User: The target is a DUF167 domain-containing protein from Ferroplasma sp.

Target sequence: MANYINVHVHRGKSGISPGKEWYDVYTMEPFENNRANRDIINQLSKYFNIDYRSIEIARGPTSRKKVIKIND

Starting nanobody, numbered sequentially rather than by an antibody scheme: QVQLQESGGGLVQPGGSLRLSCAASGSVSIHAIMGWYRQTPGNQRELVATINNLGITKYADSLKGRFTISRENAENTVYLQMNSLKPEDTAIYYCKYRQPLPFNSDAIYWGQGTQVTVSS

Predicted starting complex, target first:
């Protein structure tokens, strides 16, 4: 079974702000070599208390607006 | 502030079952992650199970298959079904309520604890 969440990525001090339609995720990592995406996945893993391997970017890997698939 | 009311503990024989509940009230959040921890004398609290706001569960490896965490759709009450209980499951069981806040600033609340004793 999978859950889908919407993420809006911002430059800034690491952190997550939950909202009704979006999770605002802040990262200081560069958007190159998949570094920001890895950091976002790690932050979501800690936030939801789930294994990072359950998290993948289903849509928008190069976009600030992403759809995240969480398998479990 | 969040208040937690635990219930369901008690004395049970080996092989028996108990169902713990934890009801949260006050300034509750739909984003909260709730769970159960347990503690024996002289030891730190150890994870038993958690359930996040998406309904995804996590268990201590040694307890998989015997314990099941669940929550009511109203999302302010969680349950721990404990089956095939063993004497080593004897502990005080604490409800934990984690409210995520911006910039990884979480508010953590603990229940008062409920005693579970598994003995013949």
């Amino acid at each position: 079974m999978a859950n889908y969440i919407n993420v809006h990525v911002h430059r800034g001090k690491s952190g997550i702000s939950p909202g009704k339609e979006w999770y605002d995720v802040y990262t200081m990592e560069p958007f190159e070599n998949n570094r920001a995406n890895r950091d976002i996945i790690n932050q979501l893993s800690k936030y939801f208390n789930i294994d990072y391997r359950s998290i993948e970017i289903a849509r928008g890997p190069t976009s600030r607006k992403k759809v995240i698939k969480i398998n479990d | 502030q969040v208040q937690l009311q635990e219930s369901g503990g008690g004395l049970v024989q080996p092989g028996g079952s108990l169902r713990l509940s934890c009801a949260a009230s006050g300034s509750v959040s739909i984003h909260a992650i709730m769970g159960w921890y347990r503690q024996t004398p002289g030891n730190q609290r150890e994870l038993v199970a958690t359930i996040n706001n998406l309904g995804i569960t996590k268990y201590a490896d040694s307890l998989k298959g015997r314990f099941t965490i669940s929550r009511e759709n109203a999302e302010n009450t969680v349950y721990l079904q404990m089956n095939s209980l063993k004497p080593e499951d004897t502990a005080i069981y604490y409800c934990k309520y984690r409210q995520p806040l911006p910039f990884n600033s979480d508010a953590i609340y603990w229940g008062q604890g409920t005693q579970v004793t598994v003995s013949s």

Reply: All structures and changes in binding described here come from prediction, not measurement.

User: What do Asn53Trp in CDR2 and Ala107Glu in CDR3 do?

Reply: Asn53 hydrogen-bonds to the target's Tyr23, while Ala107 has no lasting contact. The pair is predicted to strengthen binding greatly and becomes the template. Trp53 keeps the hydrogen bond and adds packing against the target's Tyr47 and Phe48, while Glu107 stays unengaged. A large ring plausibly suits this aromatic patch, though neither mutation is tested alone.

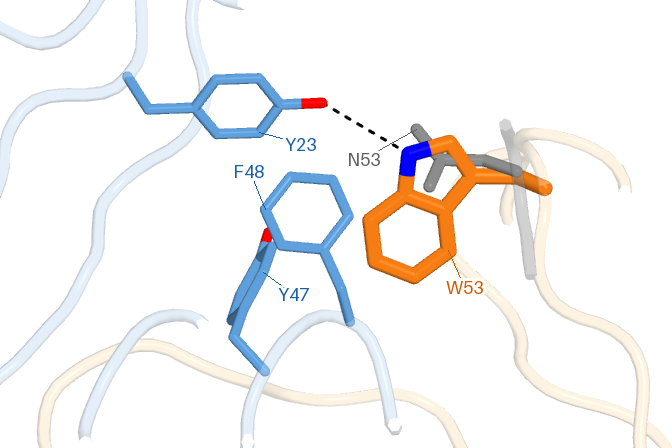
Asn53Trp beside target Tyr23, Tyr47 and Phe48, with the old side chain gray, the new one orange and target residues blue. In every panel, a dashed line is a polar contact in that particular model; the discussion ignores those that don't recur across predictions.

User: And Leu54Val with Pro102Val?

Reply: Leu54 in CDR2 rests against the target's Asn3 and Phe48, and Pro102 in CDR3 only grazes its Ile16. Predicted affinity falls sharply, so the template stays. Val102 meets the target's Ser17, but Val54 loses its contacts, perhaps because it is too short to reach.

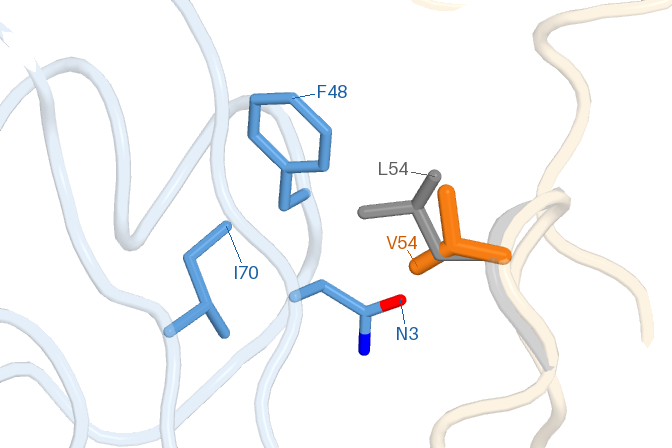
Leu54Val with target Asn3, Phe48 and Ile70.

User: What about Lys58Asn and Phe103Asn?

Reply: Lys58 in CDR2 hydrogen-bonds to target Asn49 and lies against it and Ile50. Phe103 in CDR3 leans on target Lys13. Predicted binding is essentially unchanged, and the template is kept. Asn58 bonds to Asn49's backbone, Asn103 loses contact, and the binder's Pro102 gains a backbone hydrogen bond with target Ile16. Gains and losses may cancel.

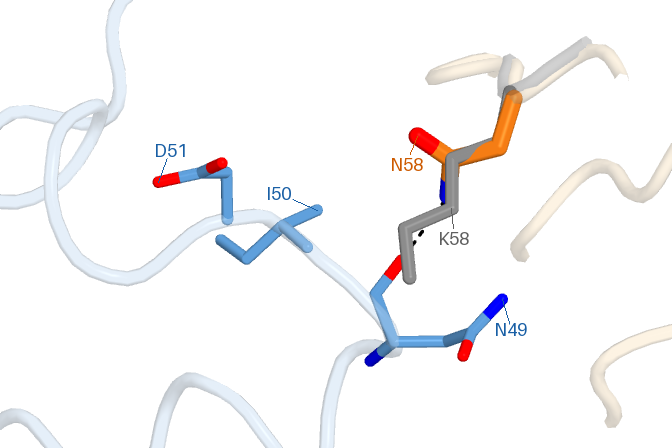
Lys58Asn with target Asn49, Ile50 and Asp51.

User: Suppose the binder gets Thr50Ile and Phe103Trp.

Reply: Thr50 in CDR2 hydrogen-bonds to target Asn49, and Phe103 touches target Lys13. The predicted effect is strongly negative, and no reliable binding arrangement emerges. Isoleucine lacks threonine's hydroxyl and tryptophan needs more room, so either could be responsible.

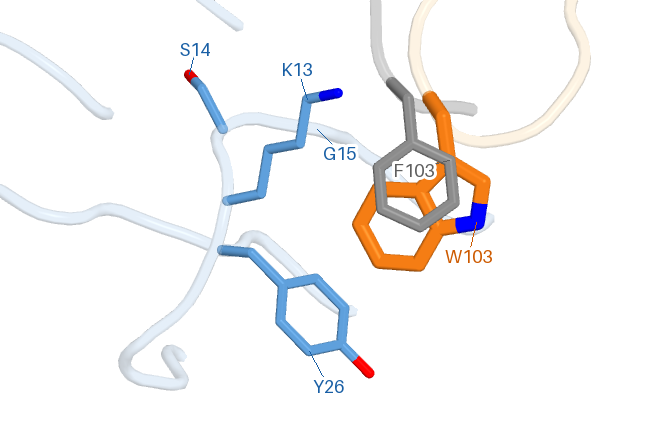
Phe103Trp with target Lys13, Ser14, Gly15 and Tyr26.

User: How does His31Phe with Leu54Ser fare?

Reply: His31 in CDR1 sits against target Pro18 and hydrogen-bonds to Tyr23, while Leu54 contacts target Asn3 and Phe48. This variant is predicted to weaken binding greatly, and its placement is uncertain. Phenylalanine cannot make histidine's hydrogen bond, and serine offers little hydrophobic surface. Both losses may matter.

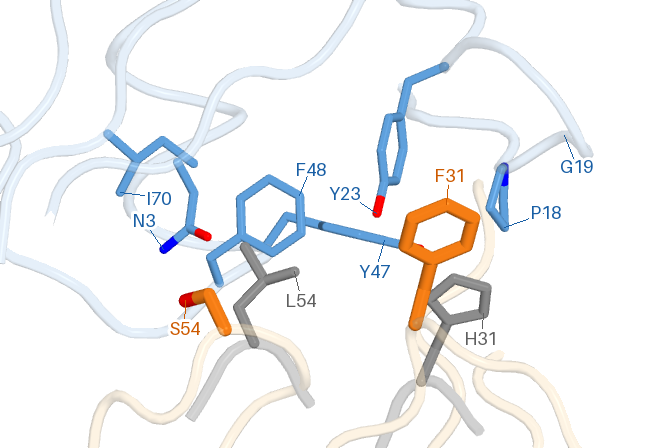
His31Phe and Leu54Ser with target residues including Asn3, Pro18, Tyr23 and Phe48.

User: And His31Phe with Leu54Met, replacing those same residues?

Reply: Predicted affinity again drops far below the template's, with no dependable model of the complex. Methionine keeps position 54 hydrophobic, but that is not enough here. The shared Phe31 could be the problem, or the site may prefer leucine's branched shape.

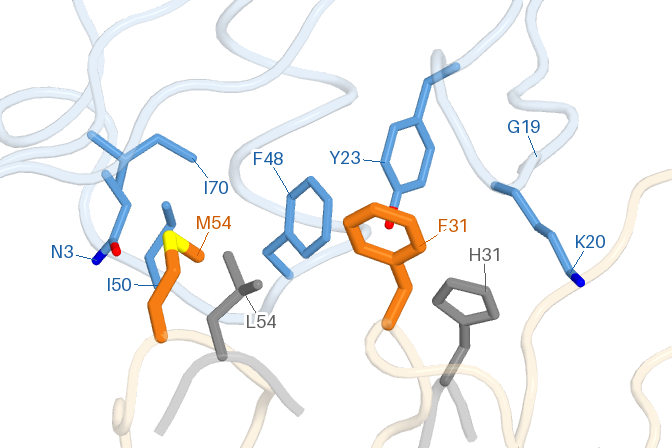
His31Phe and Leu54Met with target residues including Asn3, Tyr23 and Phe48.

User: What happens with Ile33Arg and Ile56Glu?

Reply: Ile33 in CDR1 lies against target Asn49, and Ile56 in CDR2 against target Ile50 and Ile70. The predicted effect is large and negative, leaving the binder's position unresolved. Both mutations put charge where a hydrophobic side chain packed, which is probably costly, especially facing the target's isoleucines.

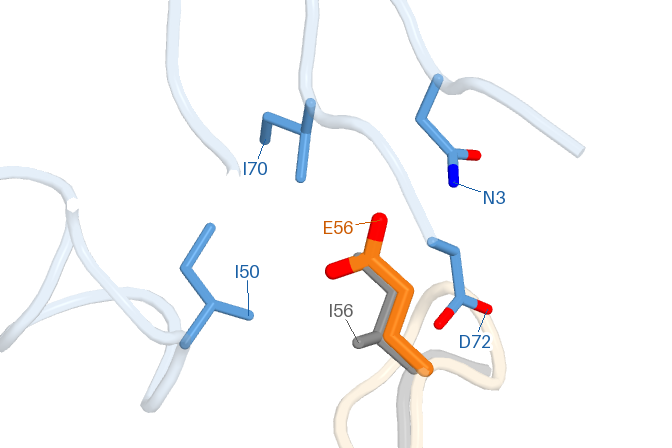
Ile56Glu, overlaid on the template's pose, with target Asn3, Ile50, Ile70 and Asp72.

User: How about Asn52Leu and Arg98Leu?

Reply: Asn52 in CDR2 hydrogen-bonds to the backbone of target Phe48, and Arg98 in CDR3 to that of Lys46. Binding is predicted to weaken severely, and no trustworthy complex forms in the model. Leucine's side chain can make neither bond, so backbone groups at this helix end may be left without partners.

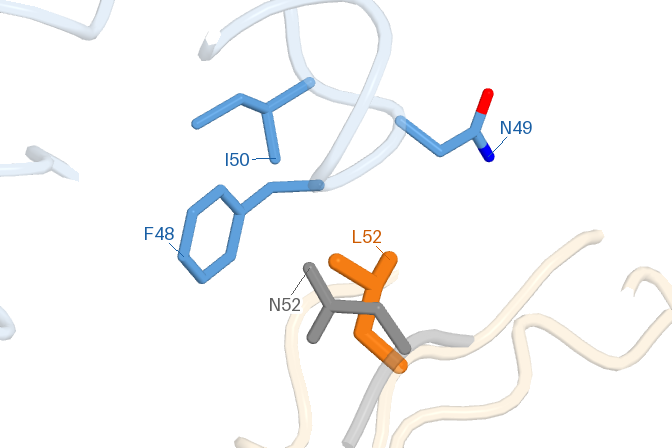
Asn52Leu, overlaid on the template's pose, with target Phe48, Asn49 and Ile50.

User: What if the isoleucines change through Ile33Leu and Ile56Arg?

Reply: Starting again from their packing against target Asn49, Ile50 and Ile70, predicted affinity falls steeply, and the docking is unreliable. Position 56 may tolerate neither sign of charge, although even the conservative change at 33 could disturb the fit.

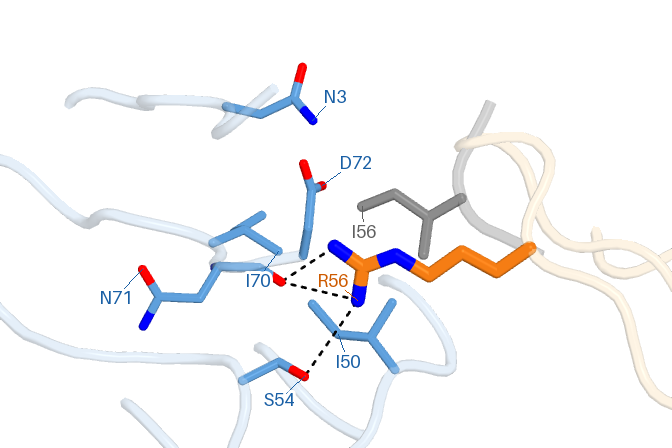
Ile56Arg with target residues including Ile50, Ile70 and Asp72.

User: What do Gly55Arg and Ser105Gly do?

Reply: Neither Gly55 in CDR2 nor Ser105 in CDR3 keeps contact with the target. Predicted affinity rises, and this variant becomes the template. The new residues make no steady contact either, though the binder's His31 now also packs against target Tyr23. Altered loop shape might contribute, but the contacts offer no clear explanation.

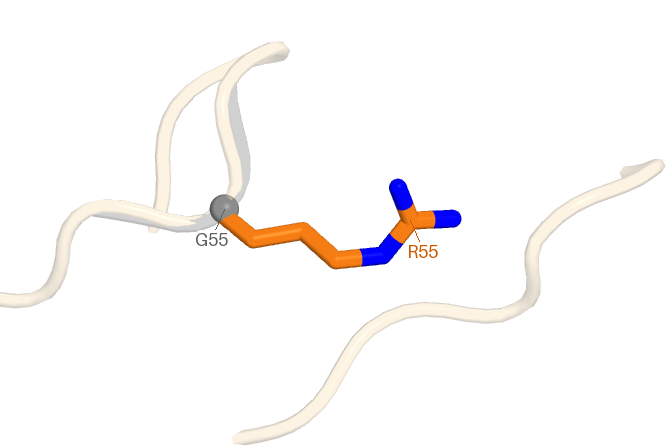
Gly55Arg, with no target residue near enough to be drawn.

User: And Trp53Ala with Asp106Glu?

Reply: Trp53 hydrogen-bonds to target Tyr23 and lies against Tyr47 and Phe48, while Asp106 in CDR3 just brushes target Lys46. The pair is predicted to strengthen binding and is carried forward as the template. Neither new residue holds a contact, and His31 loses target Tyr23. However, the binder's Ile33 and Asn52 now pack against Phe48, and Leu54 reaches target Ile5. Removing the ring may let its neighbors settle closer, so tryptophan appears dispensable despite its contacts. Glu106's share is unknown.

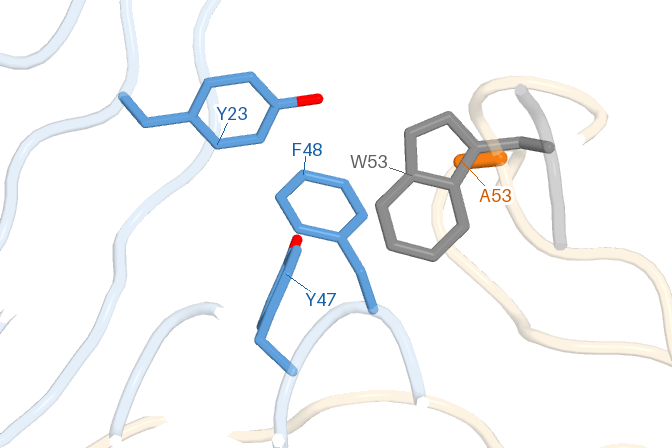
Trp53Ala with target Tyr23, Tyr47 and Phe48.

User: What about Ile33Tyr and Lys58His?

Reply: Ile33 now contacts target Phe48 and Asn49, and Lys58 packs against Asn49 and bonds to its backbone. The predicted effect is heavily negative, so the template stands. His58 preserves those contacts and Tyr33 bonds to target Tyr47's backbone, but the binder shifts. His31 gains hydrogen bonds, while Asn52's packing on Phe48, Arg98's bond to Lys46 and Pro100's contact with Tyr47 disappear. Tyrosine's bulk may displace the binder.

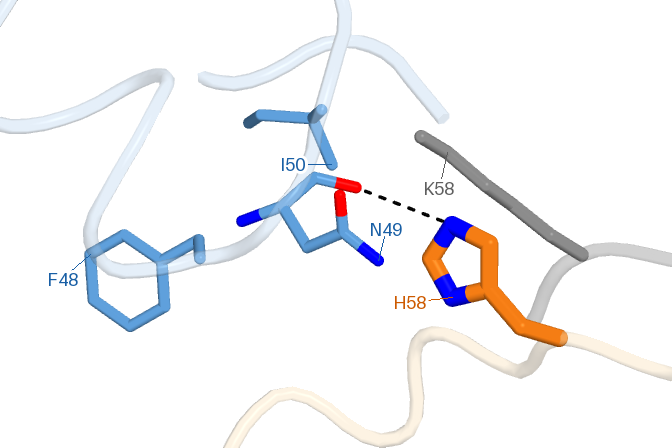
Lys58His with target Phe48, Asn49 and Ile50.

User: How do Ile33Arg and Leu54Phe fare?

Reply: Both original residues touch target Phe48, with Ile33 also meeting Asn49, and Leu54 Asn3 and Ile5. Binding is predicted to weaken greatly, with no credible placement. A long charged chain and a rigid ring may each fit poorly around Phe48.

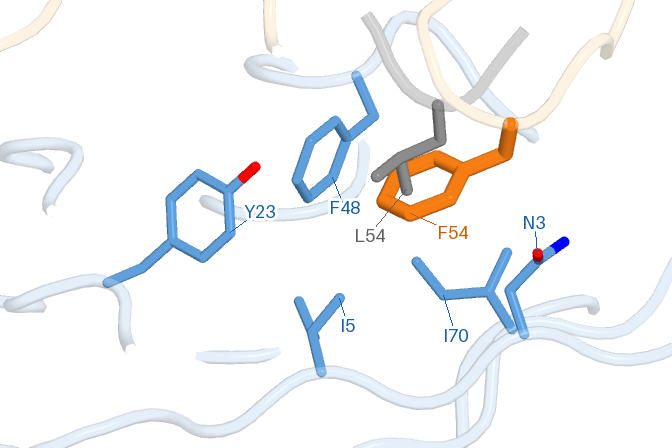
Leu54Phe with target residues including Asn3, Ile5 and Phe48.

User: And Asn52Phe with Ile56Leu?

Reply: Asn52 touches target Phe48 and bonds to its backbone, while Ile56 rests on target Ile50 and Asp72. Predicted affinity takes a large fall, and the modelled complex is doubtful. Losing Asn52's hydrogen bond is a likely cause, though leucine's different branching at 56 could contribute.

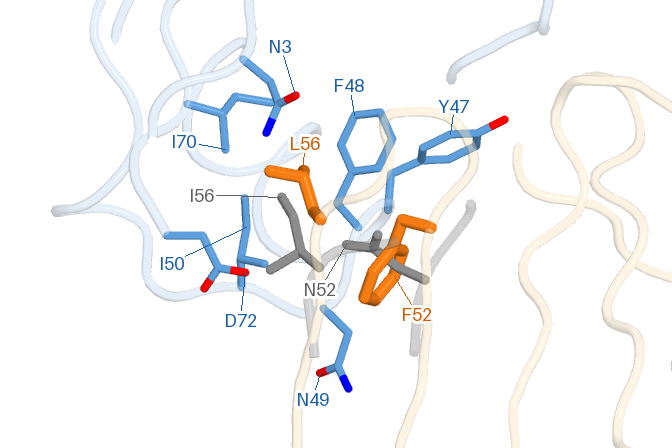
Ile56Leu and Asn52Phe with target residues including Phe48, Asn49, Ile50 and Asp72.

User: What happens with Ile33Val and Pro100Arg?

Reply: Ile33 packs against target Phe48 and Asn49, and Pro100 in CDR3 against target Tyr47. The predicted effect is negative, and the template remains. Arg100 packs against Tyr47 and hydrogen-bonds to its side chain and backbone, but Val33 loses contact. The binder shifts, with His31 gaining bonds while Lys58 leaves Asn49 and Asn52 stops packing on Phe48. The new bonds apparently do not make up for those losses.

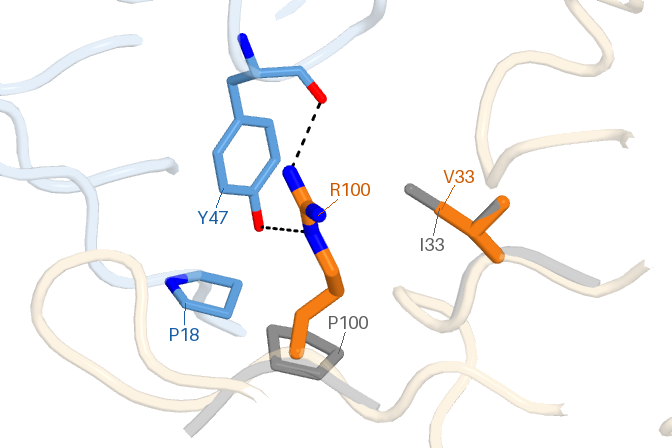
Pro100Arg and Ile33Val, with the old binder overlaid on the new pose, near target Pro18 and Tyr47.

User: How about Ile33Ser and Asn52Met?

Reply: Ile33 contacts target Phe48 and Asn49, and Asn52 both touches Phe48 and bonds to its backbone. This pair is predicted to weaken binding sharply, and its orientation cannot be trusted. Serine gives up hydrophobic surface and methionine gives up the amide, probably undermining both kinds of contact with Phe48.

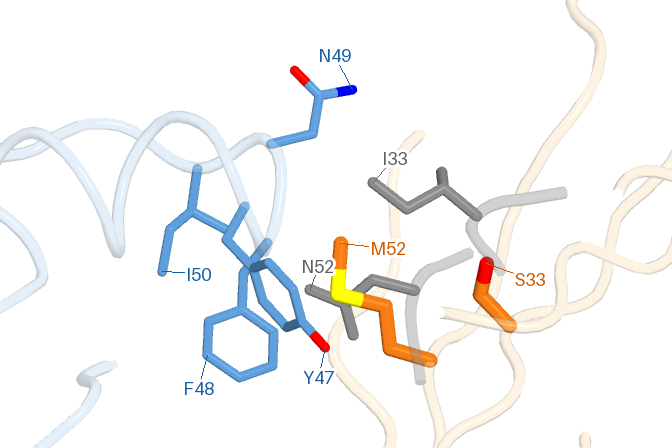
Asn52Met and Ile33Ser with target Tyr47, Phe48, Asn49 and Ile50.

User: Which design is best overall?

Reply: The template made with Trp53Ala and Asp106Glu. It differs from the start by Asn53Ala, Gly55Arg, Ser105Gly, Asp106Glu and Ala107Glu. Its predicted binding is far stronger, and its interface is modelled with confidence.

Final sequence: QVQLQESGGGLVQPGGSLRLSCAASGSVSIHAIMGWYRQTPGNQRELVATINALRITKYADSLKGRFTISRENAENTVYLQMNSLKPEDTAIYYCKYRQPLPFNGEEIYWGQGTQVTVSS

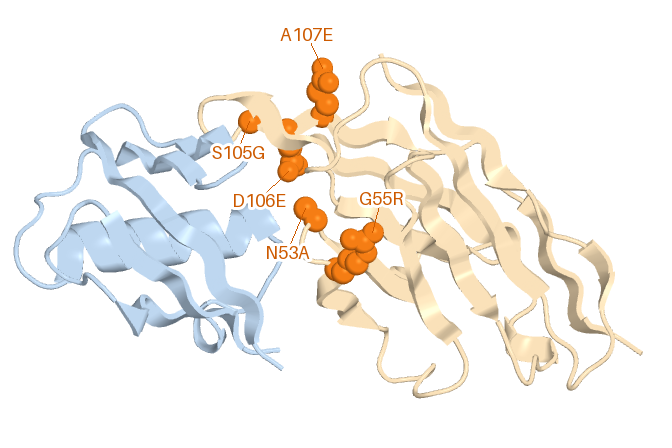
The whole final complex, with the target pale blue, the binder pale orange and side chains that differ from the start as orange spheres.

User: What does this target want from a binder?

Reply: The predictions favor a close fit around the target's Lys46 to Ile50. On the binder, they favor medium-sized, branched hydrophobic residues: Ile33 against Phe48 and Asn49, Leu54 against Asn3, Ile5 and Phe48, and Ile56 against Ile50 and Asp72. They also favor hydrogen-bond donors for the target's backbone, with Asn52 facing Phe48, Arg98 facing Lys46 and Lys58 facing Asn49, although asparagine seems acceptable at 58. The binder's His31 and Pro100 add packing on Pro18 and Tyr47, and its Phe103 and Asn104 reach Lys13, Gly15 and Gln43.

Avoid charge or changes of shape at binder positions 33, 54 and 56, and hydrophobic replacements for Asn52. Every variant altering those positions lowers predicted affinity, though the mutations come in pairs and individual blame remains an inference. The predicted gains come with changes at 53, 55 and 105 to 107, where the final residues make no steady target contact and the core side chains are left intact.